# Mutating a minibinder against a DUF2845 protein

The target was the DUF2845 domain-containing protein from Marinobacterium stanieri.

Target sequence: MRLVTAVSTAILAAAVSLPATAASVRIDNKIISTGKPASELSSLGRRTYSEMGRVCKRPSNSSCSDSRSGWGRIYQFSKDGRSFTAHVYDGTIVYIKENR

Starting binder: ERLAQLPDGDVVFIDKDEDGEYQAYPERKENVDLDKITSAEDARKHFENREPVAIEKLEEHTKAFLRRRGIIQ

Every structure and binding outcome here came from computation rather than experiment.

## The first strand and second helix

Round 1 added Q5S and F65W to the binder, and predicted binding was about the same. Like the glutamine before it, binder Ser5 paired its backbone with target Ser50, while binder Trp65 rested on target Tyr49 as the phenylalanine had. Binder Arg69 lost its hydrogen bond to target Gln76. Neither mutation was kept.

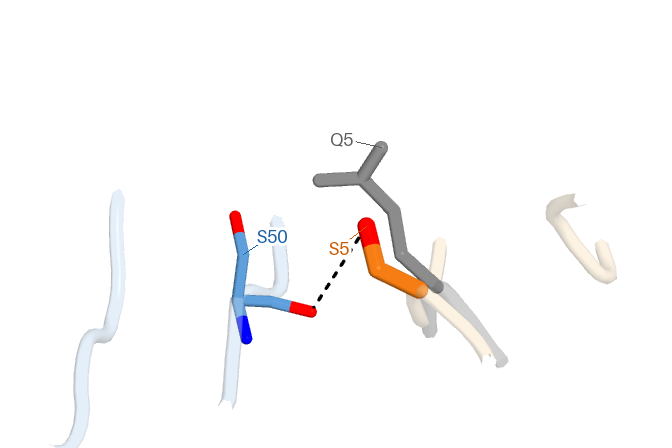
Q5S beside target Ser50, with the old side chain in gray, the new one in orange and target residues in blue. Here and below, any dashes link polar atoms that lie close in one sampled model; the text counts only contacts that most of the models share.

Round 2 combined Q5I with R69K, and the computed effect was strongly favorable. Binder Ile5 gave up a side-chain hydrogen bond to target Ser50 but preserved the backbone pairing, and isoleucine generally suits a strand. Binder Lys69 lay against target Thr48 and Tyr49, hydrogen bonded to Thr48 and made a backbone hydrogen bond with Gln76. Binder Ala4 and Ile71 also gained contact with target Tyr49, while binder Ile37 lost contact with target Met52. Both mutations were carried forward, though neither could be credited alone.

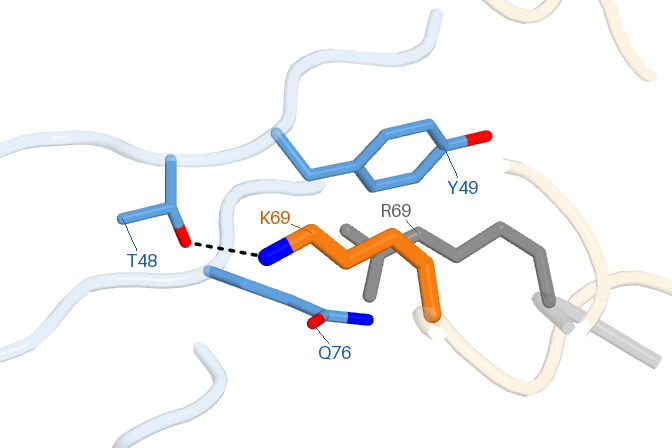
R69K with target Thr48, Tyr49 and Gln76.

Taken together, L3E and K69D in round 3 appeared to disfavor predicted binding severely. Binder Leu3 had lain against target Met52 and paired with its backbone, and binder Lys69 had engaged the patch around target Tyr49. The variant could not be placed reliably on the target. Carboxylates are costly to shield from water, so either might have been responsible, and both were dropped.

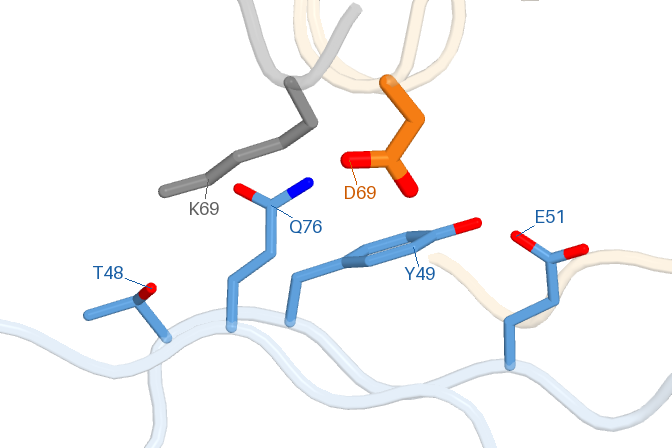
K69D laid onto the earlier design's pose, near target Thr48, Tyr49, Glu51 and Gln76.

## Strands behind the interface

In round 4, Q23V in the binder's third strand favored modelled binding and was kept. Neither residue made a lasting contact with the target, so the contacts did not explain the gain. Valine's preference for strands may have steadied the fold.

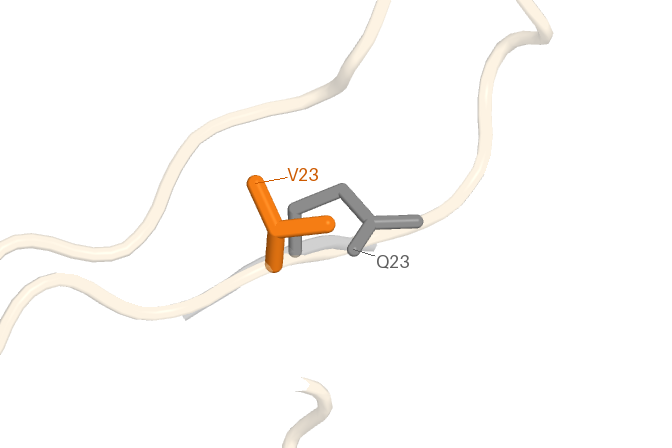
Q23V, with no target residue close enough to draw.

Round 5 examined D15A in the second strand, and the prediction was parity with the best design so far. Neither side chain consistently touched the target, which fit the result. Binder Asp15 stayed.

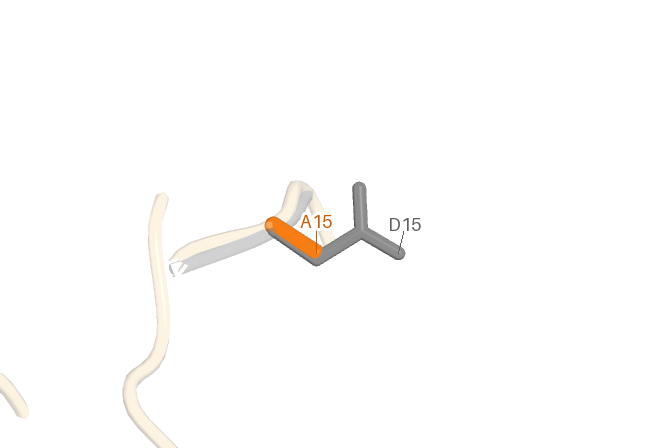
D15A, with no target residue within drawing range.

## Along the target's strand and around Trp71

With L34I in round 6, the modelled complex weakened. Leu34, in a binder loop, had nestled against target Met52, whereas isoleucine only grazed target Met52 and Arg73. Branching nearer the backbone probably spoiled the fit, and a new salt bridge from binder Asp35 to target Arg73 apparently did not compensate. Leucine was retained.

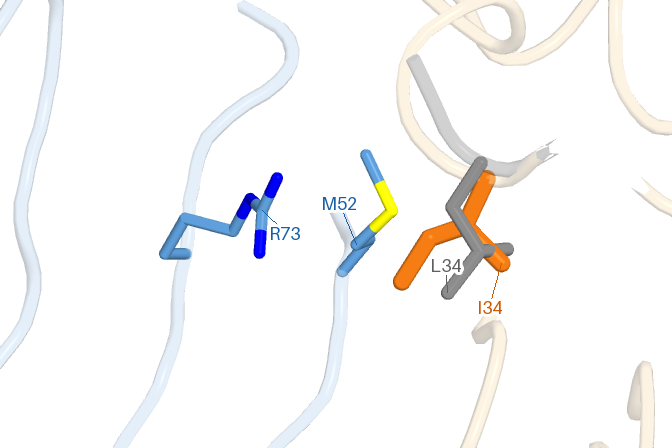
L34I beside target Met52 and Arg73.

Adding E1G and R2L in round 7 was predicted to make binding much weaker. Binder Glu1 had formed a salt bridge with target Arg54, and binder Arg2 another with target Glu51. The replacements were uncharged, and no dependable bound arrangement emerged. Lost charge pairing was a likely cause, although the two effects could not be separated. The pair was discarded.

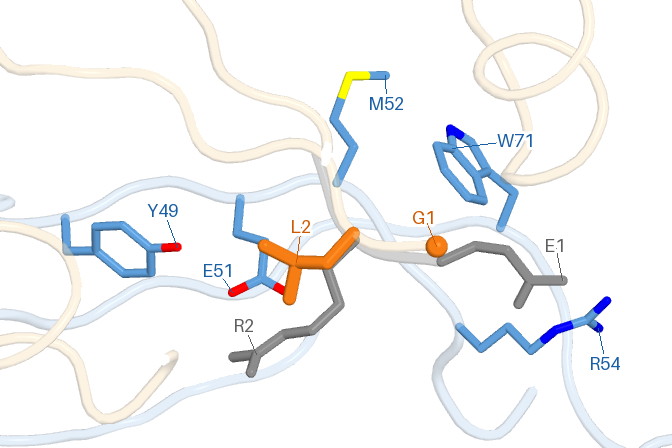
E1G and R2L laid onto the earlier design's pose, with target residues including Glu51 and Arg54.

Round 8 tried L3Y, and its computed effect was very unfavorable. Binder Leu3 had fitted against target Met52 and Trp71, but the variant's position on the target was uncertain. Tyrosine was plausibly too bulky or too polar for this spot, and polarity could also have counted against the earlier glutamate. Leu3 stayed.

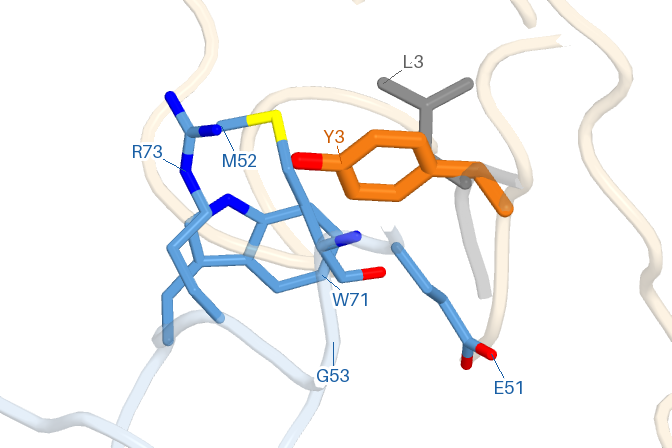
L3Y laid onto the earlier design's pose, with target residues including Met52, Gly53 and Trp71.

Taken on its own, I71F in round 9 appeared to hurt predicted binding badly and was rejected. Ile71, in the binder's tail, had leaned on target Tyr49. With phenylalanine there was no trustworthy complex to inspect, but the larger ring may have lacked room.

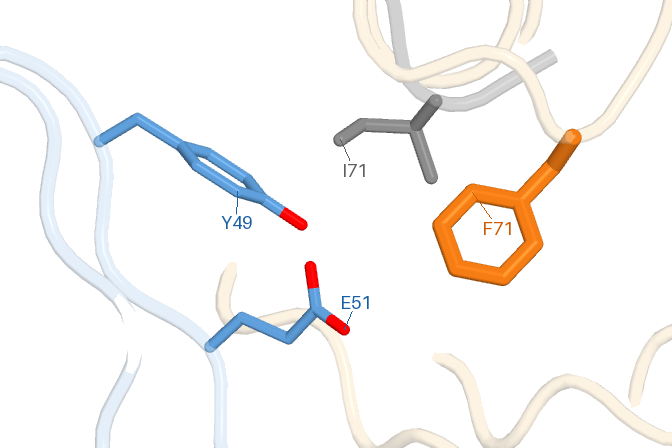
I71F laid onto the earlier design's pose, near target Tyr49 and Glu51.

In round 10, R2I and S39T strongly disfavored modelled binding and were set aside. Binder Arg2 had lain along target Glu51 and paired with its charge, while binder Ser39 had only brushed target Trp71. The variant found no convincing placement. Losing the arginine, as in round 7, was the likelier cause, but it was never tested alone.

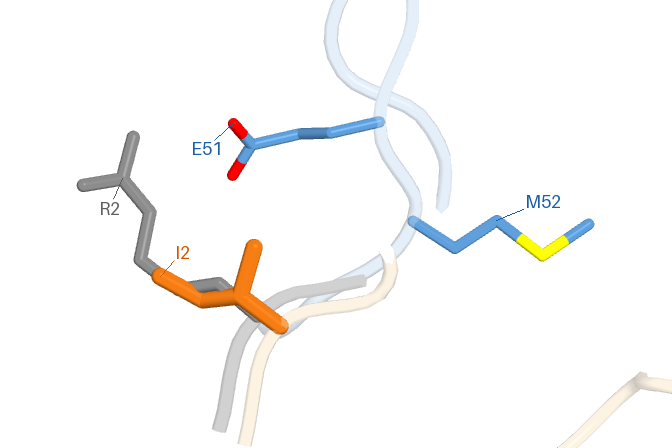
R2I near target Glu51 and Met52.

Round 11 examined A4Y, and the prediction was a large loss relative to the best design so far. Binder Ala4 had touched target Tyr49 from between the residues that paired with the target's backbone. No reliable complex was obtained, perhaps because a large ring obstructed that close approach. Alanine remained.

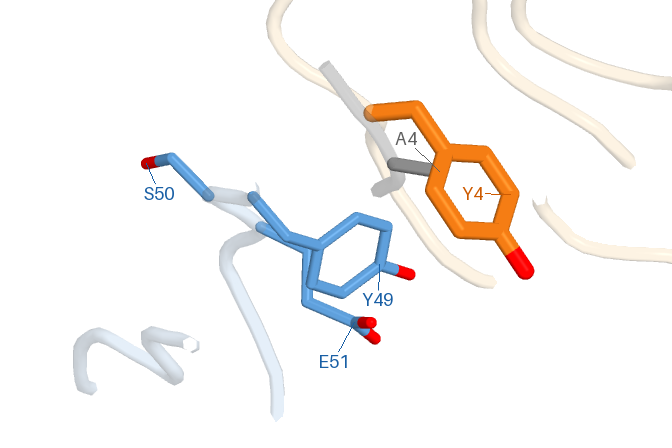
A4Y with target Tyr49, Ser50 and Glu51.

With I37H and I71L in round 12, the predicted complex weakened sharply. Binder Ile37 had rested on target Trp71 and made a backbone hydrogen bond with it, while binder Ile71 had met target Tyr49. The new contacts could not be established. Histidine's polarity, leucine's different shape or both could have been at fault, and neither was kept.

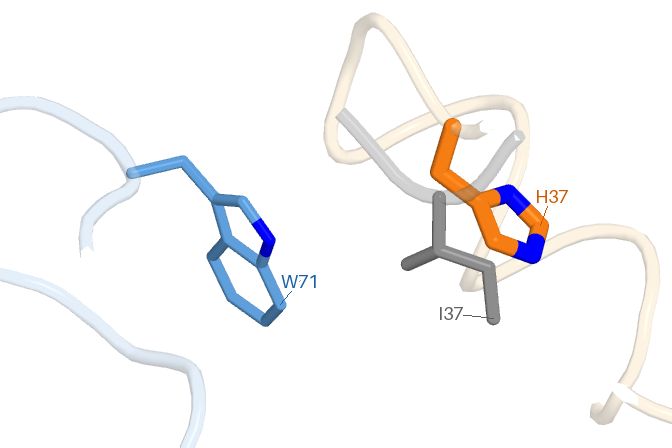
I37H laid onto the earlier design's pose, beside target Trp71.

## The patch around target Tyr49

Adding K69F in round 13 was expected to make little difference to binding. Binder Phe69 lost the hydrogen bond to target Thr48, but lay against target Thr48, Tyr49 and Gln76 and preserved the backbone hydrogen bond with Gln76. This suggested that covering the patch mattered more than positive charge. Lys69 stayed.

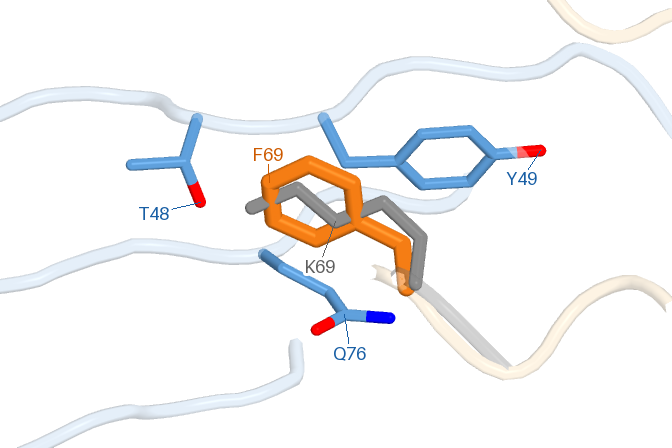
K69F with target Thr48, Tyr49 and Gln76.

Round 14 tried I71V, and the computed effect was favorable. Binder Val71 touched target Tyr49 just as isoleucine had, so the contacts alone gave no explanation. A tight space suiting a smaller side chain would fit both this gain and the losses with phenylalanine and, less directly, leucine. Valine was carried forward.

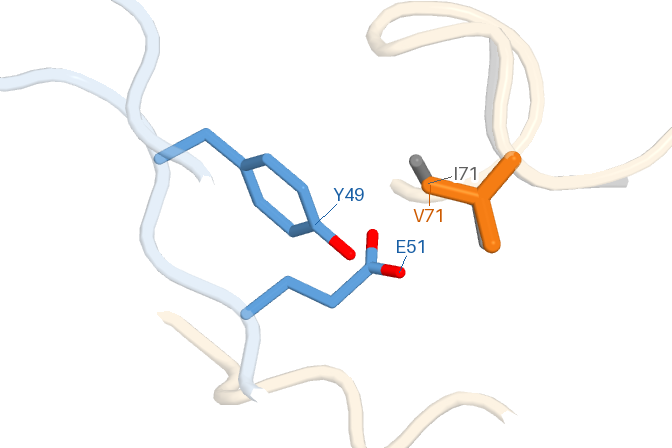
I71V near target Tyr49 and Glu51.

## Outside the contact surface

Taken alone, E60P in round 15 appeared neutral for predicted binding. This position in the binder's second helix had no persistent target contact before or after. Proline often disrupts helices, but no penalty showed here. It was not adopted.

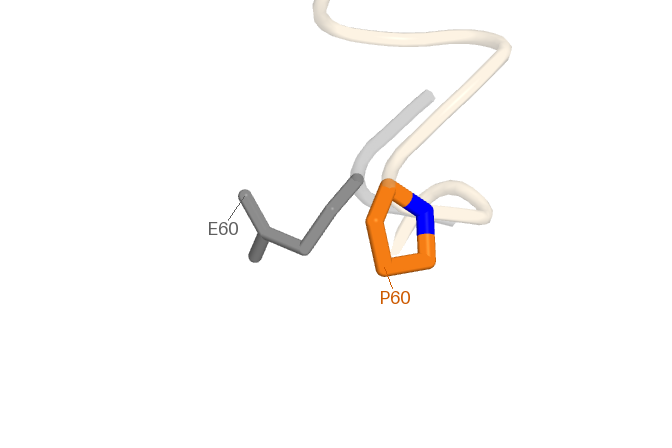
E60P, with no target residue near enough to show.

In round 16, K29A and H61S had a neutral influence on modelled binding. These binder positions, in a loop and the second helix respectively, did not steadily engage the target with either set of side chains. Both mutations were left out.

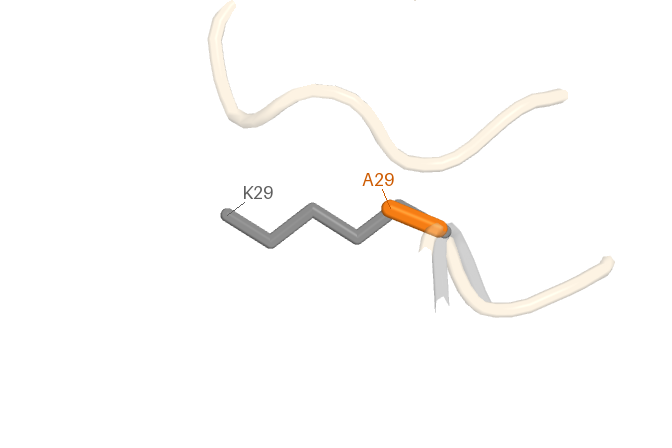
K29A, with no target residue close enough to appear.

## Around target Met52

Round 17 examined I5F with L34I, and the prediction was parity with the best design so far. Binder Phe5 kept the backbone pairing and contact with target Ser50 and also reached target Glu51 and Met52. Binder Ile34 again only skimmed target Met52 and Arg73. Since L34I alone had been unfavorable, the ring may have replaced the lost packing. The pair was not kept.

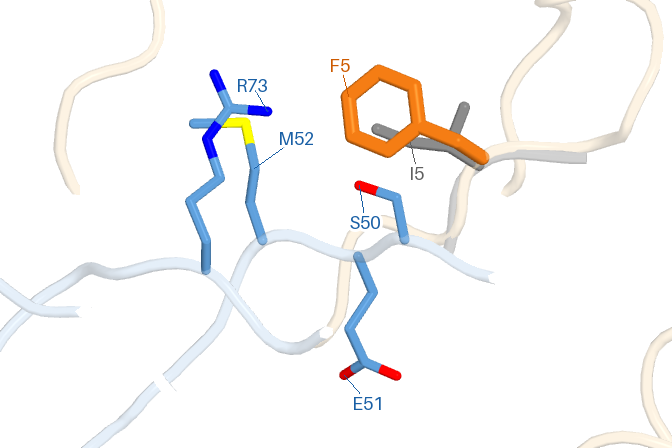
I5F with target Ser50, Glu51, Met52 and Arg73.

## What the target wanted from a binder

The best design overall carried Q5I, Q23V, R69K and I71V. It was predicted to bind far better than the starting binder, with a confidently modelled interface.

Final binder: ERLAILPDGDVVFIDKDEDGEYVAYPERKENVDLDKITSAEDARKHFENREPVAIEKLEEHTKAFLRRKGVIQ

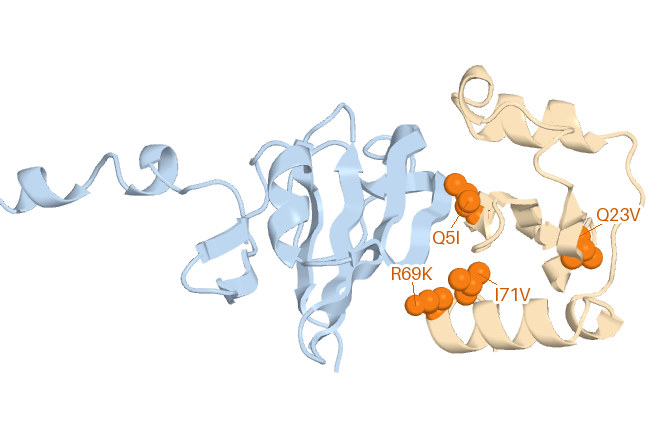
The whole final complex, with the target in pale blue, the binder in pale orange and side chains that differ from the start as orange spheres.

The predictions favored a binder strand whose backbone paired with target Met52 and Ser50 through positions 3 and 5. Along it, they favored leucine at 3, a small residue at 4 and probably a hydrophobic one at 5. Binder Glu1 and Arg2 complemented target Arg54 and Glu51, with more evidence for the arginine.

The favored designs flanked that strand with hydrophobic contacts. Binder Leu34 covered target Met52, and binder Ile37, Ala40 and Ala43 met target Trp71. Target Tyr49 was best served by an aromatic residue at binder position 65, lysine or phenylalanine at 69 and a compact valine at 71. Away from the interface, the predictions also favored binder Val23.

They disfavored large rings at binder positions 3, 4 and 71, and isoleucine at 34 without compensating packing. On the less specific evidence of paired mutations, they also argued against acidic residues at 3 and 69, histidine at 37 together with leucine at 71, and removing the charges at 1 and 2.